# Substitutions in a nanobody against a bacterial rhodanese domain-containing protein

The target is a bacterial rhodanese domain-containing protein.

Target sequence: MKKHNPGFEQLCEAARQNVHEVSVRQVKEMMDKGTIPLVLDVREESEFQKDHIPGAKHLGRGVLERDIETVVPDKATPLVLYCGGGYRSALAAESIQKMGYTNVLSMDGGYRGWNEANYPLVKE

Starting nanobody, numbered sequentially along the chain: EVQLVESGGGLVQPGGSLRLSCAASGFNFEFKEMSWVRQAPGKGLEWVATIIGLLGYTDYVDSVKGRFTISRDNAKKSLYLQMNSLRAEDTAVYYCAKGDSDYESSASRGQGTLVTVSS

In silico complex, binder last:
Amino acid sequence: MKKHNPGFEQLCEAARQNVHEVSVRQVKEMMDKGTIPLVLDVREESEFQKDHIPGAKHLGRGVLERDIETVVPDKATPLVLYCGGGYRSALAAESIQKMGYTNVLSMDGGYRGWNEANYPLVKE
Amino acid sequence: EVQLVESGGGLVQPGGSLRLSCAASGFNFEFKEMSWVRQAPGKGLEWVATIIGLLGYTDYVDSVKGRFTISRDNAKKSLYLQMNSLRAEDTAVYYCAKGDSDYESSASRGQGTLVTVSS
């Protein structure tokens, strides 16, 4: 079980109350049905390069707000953000909602939940 | 405190319809994935349907596709299940659950409402 420092945990739990969440299972179902939104991997580049969810685009949390309007200029675009477990992606989702992105989901469980379910991962 | 209260169950003949409701409180309902699960007599919990709080996305177990419709009203903090063309095998206690992966925890679901489909 991954433990987080109390201040980080408190910050992320507050953010989770202000963002829409989706389970790992439902994202996999969206993928299987061909209805998956654009998936953004907000982890560090080295994490993404190791492996990631098929079709995911890397947009690390450190540059997200700076770059997202270039990468996703239509702010109504449906998005699924994920990180390792769902904390960093909740912060990311909350942040870009303030920039006017209206259809943002944070995947609860993140990469670890996806991997634990033995769902496909790619290195591309 | 999270509270989920189901209602709308009853006795109905095969081919009939029922509409279940779930009143939610104690959390930001509109942001959470919500599910219906059911438990037939002497059986384990079976996931029935899920709806996320955004994009209108829904998912159903194969046995109810085309017959059941999940919906939500975020302003009323309510979850619904419209059940049409009911069959005897739909007889179960139906539970409203917060989330999809934790529905087996009693802390994540209500007390249930009984649906009996019988001639």

Every structure and outcome here is a computational prediction, with no laboratory measurement behind it.

## Round 1: E33H

E33H versus the baseline, our starting nanobody: much weaker predicted binding. Glu33 in CDR1 rests against target Ser23 and hydrogen-bonds to its backbone and side chain. With histidine, the complex cannot be placed reliably. The ring probably cannot reproduce the carboxylate's hydrogen-bonding geometry.

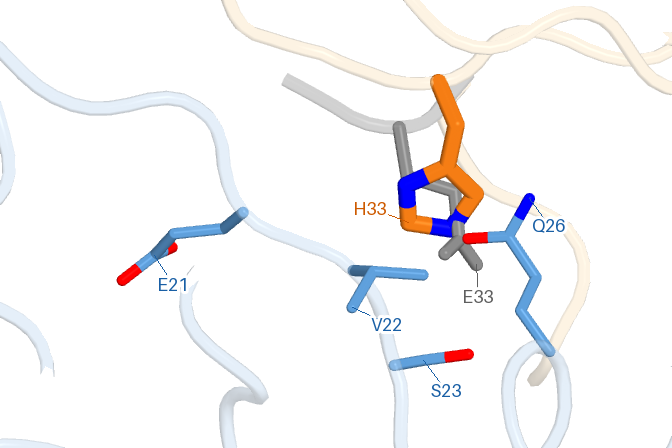
E33H beside target Glu21, Val22, Ser23 and Gln26, with the old side chain gray, the new one orange and target residues blue. Throughout, dashed lines are the polar contacts of just the one model drawn; the discussion ignores those that don't recur across predictions.

## Round 2: T50F, I52T, D59A

Should these CDR2 substitutions be adopted, the target is expected to be held far more weakly. Binder Thr50 touches target Gln26, Ile52 meets target Leu105, and Asp59 forms salt bridges with target Arg25 and Lys33. No dependable pose emerges, so we cannot separate added bulk, lost hydrophobic surface and lost charge.

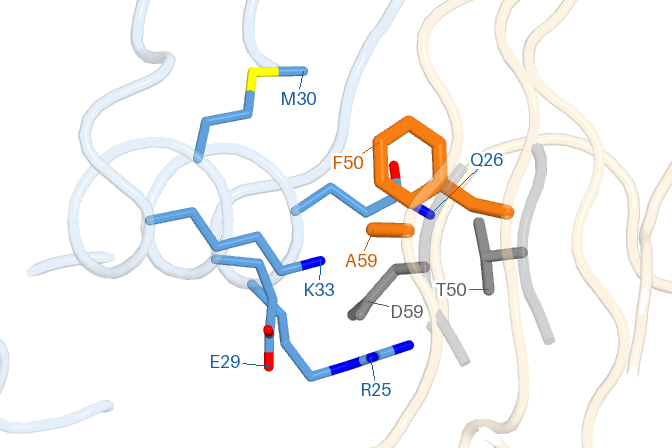
D59A and T50F near target Arg25, Gln26 and Lys33.

## Round 3: E33L, Y57N

It would seem that E33L with Y57N leaves predicted affinity far lower. Leucine cannot make Glu33's side-chain hydrogen bonds to target Ser23, and asparagine offers target Met30 less surface than CDR2's Tyr57. Either could matter, but the pose is too uncertain to tell.

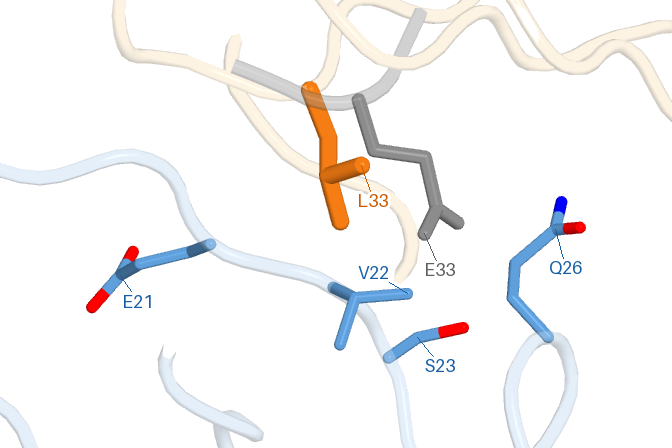
E33L beside target Ser23 and Gln26.

## Round 4: F31L, Y57L, D100L

These leucines versus the baseline: weaker modelled binding. In CDR1, Leu31 keeps the phenylalanine's contacts with target Asn18 through Glu21 but loses Gln17. Binder Leu57 still meets target Met30, while position 100 in CDR3 gives up its glancing contact with target Ser23. The cost may be shared.

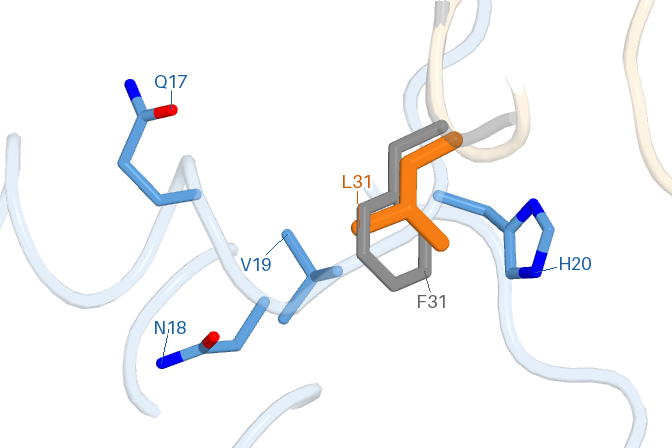
F31L against target Gln17 through His20.

## Round 5: F31Q, D59H

With F31Q and D59H, the target is predicted to be held more weakly. Binder Gln31 hydrogen-bonds to the backbone of target Asn18 but no longer reaches Gln17. At binder position 59, salt bridges to target Arg25 and Lys33 give way to hydrogen bonds with Gln26 and Glu29. Apparently the new bonds do not repay the losses.

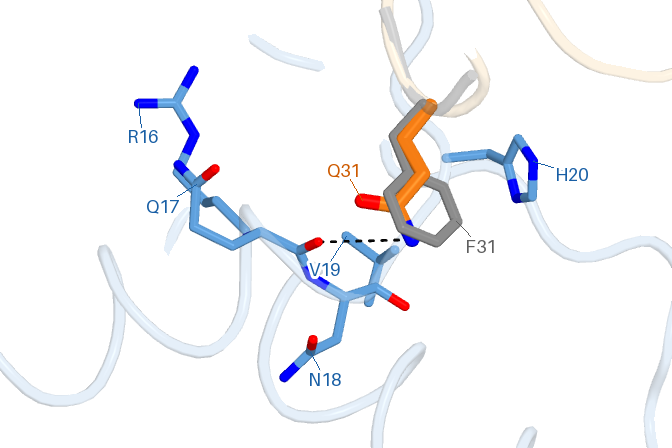
F31Q against target Arg16 through His20.

## Round 6: D100K

D100K appears to leave computed affinity lower. Either CDR3 side chain only grazes target Ser23, and binder Thr50 loses touch with target Gln26. The charge reversal may be unwelcome near target Arg25, though the direct contacts explain little.

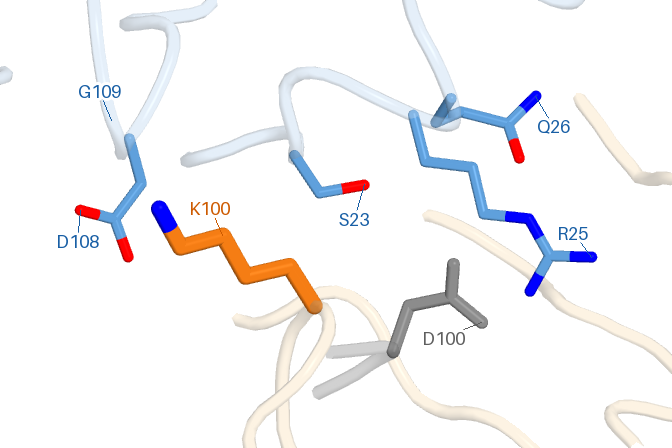
D100K near target Ser23, Arg25 and Gln26.

## Round 7: E33H, T50Q, G53Y

This set versus the baseline: far weaker predicted binding, with no trustworthy pose. Binder Glu33 is again taken from target Ser23, while CDR2 gains bulk beside target Gln26 and His20. E33H was very costly alone, so we learn little about its companions.

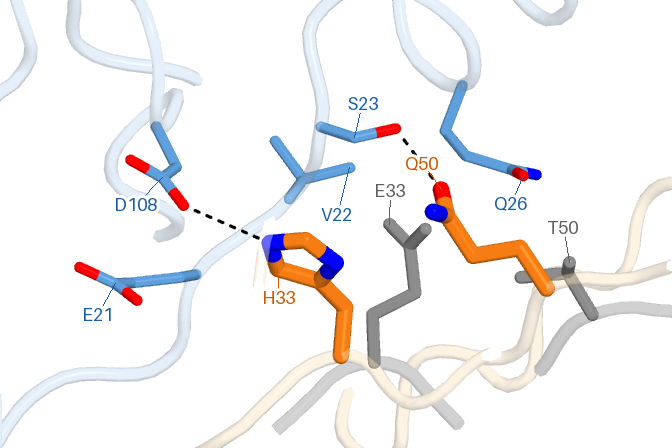
E33H and T50Q near target Ser23 and Gln26.

## Round 8: K32R

Should K32R be adopted, the target is expected to be held more tightly, and this becomes the baseline. Arg32 in CDR1 keeps the lysine's salt bridge to target Glu21, now lies against that residue, and hydrogen-bonds to the backbone of target Arg16 and Val19. The broad guanidinium presumably fits better, despite the positive charge of Arg16 remaining close. Binder Tyr57 also gains a hydrogen bond to target Lys33.

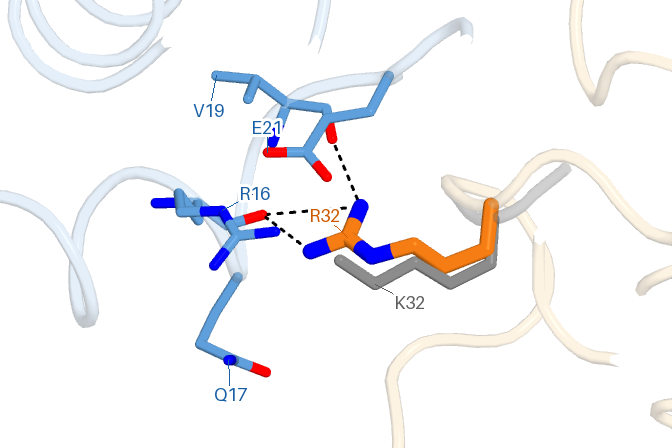
K32R among target Arg16, Val19 and Glu21.

## Round 9: F31K, I52L, D100S

It would seem that F31K, I52L and D100S leave predicted affinity higher, and all are carried forward. Binder Lys31 loses target Gln17 but still lies along Asn18 to His20, keeping the main-chain bond to Glu21. Leu52 touches target Val22, as isoleucine does in the baseline. Ser100 gives up the baseline aspartate's hydrogen bond to target Ser23 and salt bridge to Arg25.

Elsewhere, binder Tyr57 shifts its hydrogen bond from target Lys33 to Gln26 and packs there, while binder Glu30 loses its backbone bond to target His20. With so much lost, the contacts do not readily explain the gain.

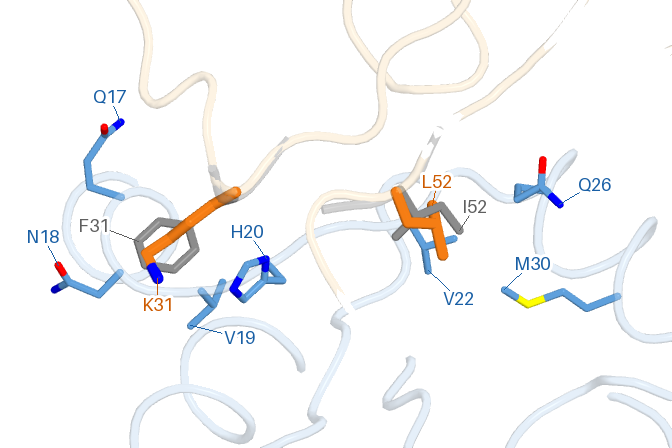
F31K and I52L with target Asn18, His20, Val22 and Met30.

## Round 10: E30H, K31F, R32F

These CDR1 substitutions versus the baseline: much weaker computed binding, and no reliable placement. Binder Glu30 only brushes target His20, and Phe31 was accommodated earlier. Suspicion therefore falls on R32F, which can neither pair with target Glu21 nor donate side-chain hydrogen bonds, although it is not tested alone.

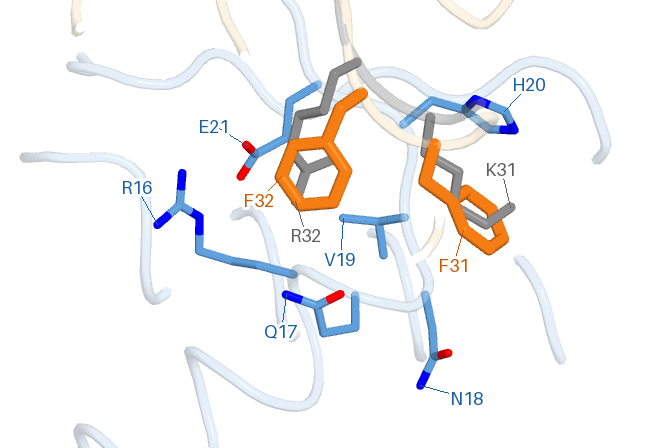
K31F and R32F along target Arg16 through Glu21.

## Round 11: N28S, L55Y, Y57K

With N28S, L55Y and Y57K, the predicted hold is far looser. In the baseline, CDR1's Asn28 bonds to the backbone of target Gln17, CDR2's Leu55 sits on target Pro78 and Asn103, and Tyr57 covers target Gln26 and Met30. Shorter reach, extra bulk or a lost ring could each hurt, and the uncertain pose cannot distinguish them.

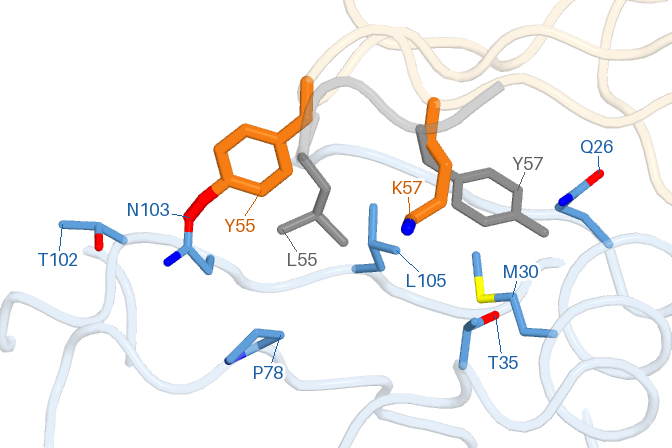
L55Y and Y57K near target Gln26, Met30, Pro78 and Asn103.

## Round 12: T50Y

T50Y seems to leave modelled affinity much lower. Tyrosine still touches target Gln26, but binder Tyr57 trades its hydrogen bond there for contacts with target Thr35 and Pro37. Binder Arg32 and Glu33 lose their packing against target Glu21 and Ser23, respectively. The large ring probably displaces its neighbours, and a new bond from binder Ser100 to target Gln26 does not compensate.

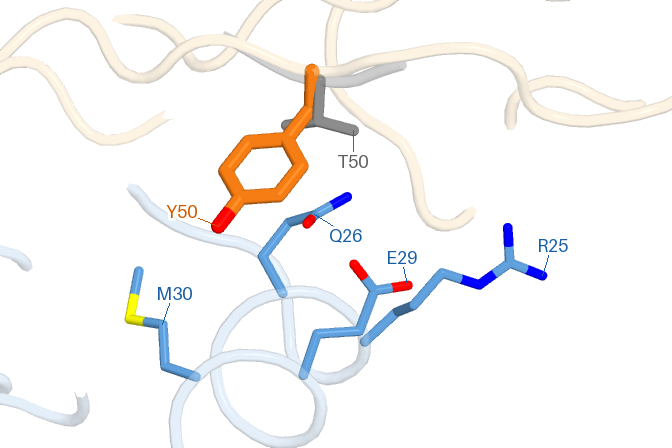
T50Y beside target Arg25, Gln26, Glu29 and Met30.

## Round 13: G53S, G56D

G53S with G56D versus the baseline: stronger predicted binding, so both CDR2 substitutions stay. Ser53 hydrogen-bonds to target His20, which glycine hardly reached, while position 56 has no lasting contact before or after. Binder Leu55 gains target Leu105 as Leu54 loses target Val104. The serine hydroxyl is a plausible contributor, but neither substitution is isolated.

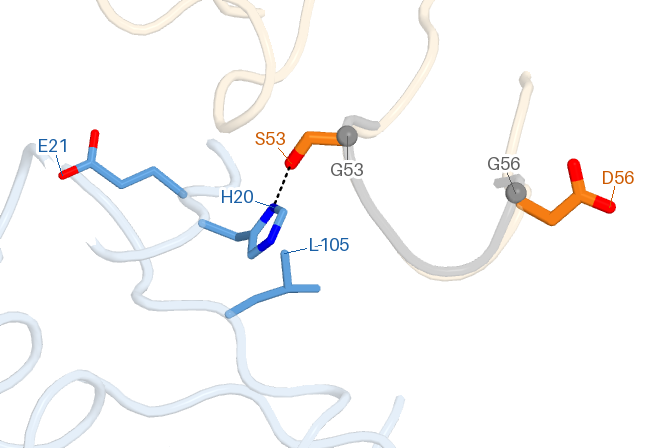
G53S and G56D with target His20, Glu21 and Leu105.

## Round 14: R32N

Should R32N be adopted, the target is expected to be held far more weakly. Asparagine only skims target Glu21, losing the salt bridge, the packing and the bonds to the target backbone at Arg16 and Val19. This position appears to need length and positive charge.

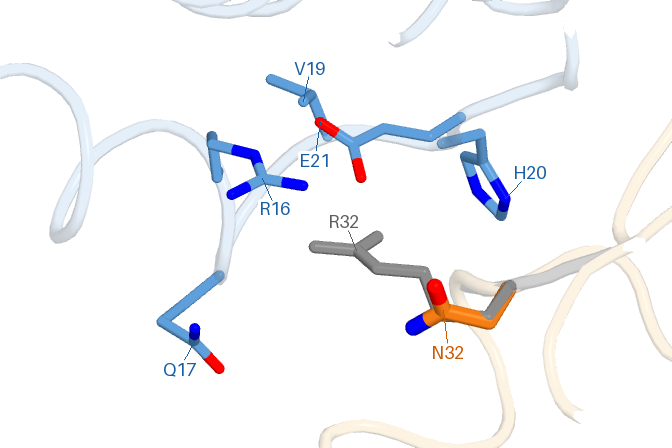
R32N near target Arg16, Val19 and Glu21.

## Round 15: S53F

It would seem that S53F leaves predicted affinity far lower. The hydrogen bond to target His20 disappears, and the phenyl ring makes only marginal contact there. The site probably suits a small polar side chain.

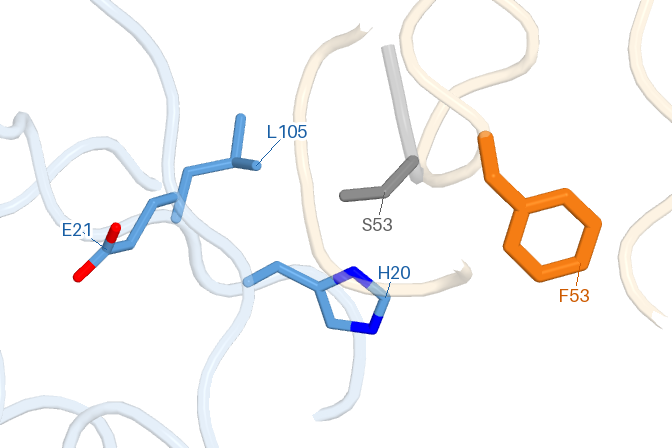
S53F beside target His20, Glu21 and Leu105.

## Round 16: K31R, E33R, D59E

This set versus the baseline: much weaker modelled binding. Binder Arg31 finds hydrogen bonds to target Asn18 and Gln97 but loses the main-chain pairing with Glu21. Arg33 abandons target Ser23 for a salt bridge with Asp108, approaching the target's positive Arg16. Glu59 pairs with target Arg25 in place of Lys33, and framework Trp47 comes off that arginine. The new polar contacts seem a poor exchange for CDR1's alignment on the target strand.

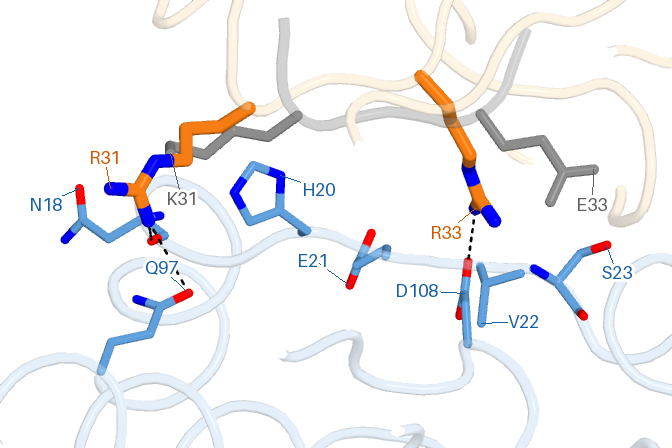
K31R and E33R with target Glu21, Ser23, Gln97 and Asp108.

## Round 17: R32K, L52T

With R32K and L52T, the target is predicted to be held far more weakly. Binder Lys32 keeps the salt bridge and the bonds to the target backbone, but no longer lies against target Glu21. Thr52 retains target Gln26 while losing Val22 and Met30, and binder Tyr57 loses its hydrogen bond to Gln26. Reduced packing at either substituted position could be responsible.

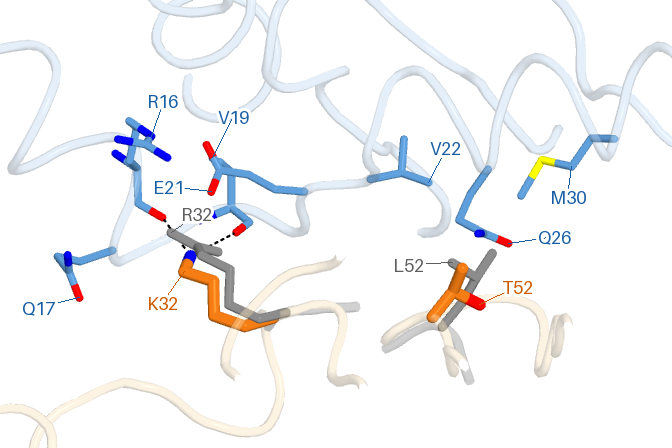
R32K and L52T with target Glu21, Val22, Gln26 and Met30.

## What the target wants from a binder

The best design comes from round 13. It carries F31K, K32R, I52L, G53S, G56D and D100S, and is predicted to bind far better than the start, with a confidently modelled interface.

Final sequence: EVQLVESGGGLVQPGGSLRLSCAASGFNFEKREMSWVRQAPGKGLEWVATILSLLDYTDYVDSVKGRFTISRDNAKKSLYLQMNSLRAEDTAVYYCAKGSSDYESSASRGQGTLVTVSS

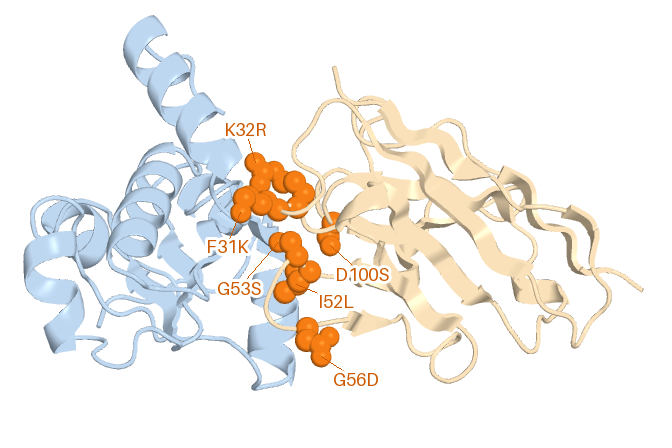
The final complex, with the target pale blue, the binder pale orange and side chains that differ from the start as orange spheres.

The predictions favor an interface carried by CDR1 and CDR2. In CDR1, position 31 pairs its backbone with target Glu21 and accepts lysine or phenylalanine. Position 32 prefers arginine, lying against target Glu21, and position 33 prefers glutamate, hydrogen-bonded to target Ser23.

In CDR2, they favor a compact Thr50 at target Gln26 and a small polar Ser53 at target His20. Hydrophobic side chains supply the packing: binder Leu52 against target Val22 and Met30, Leu54 and Leu55 around target Asn103 and Leu105, and Tyr57 over target Gln26 and Met30.

They disfavor aromatic bulk at binder positions 50 and 53, a neutral residue at 32, the tested replacements for Glu33, and lysine at 100. New polar contacts are not expected to help if they cost CDR1 its fit along the target strand.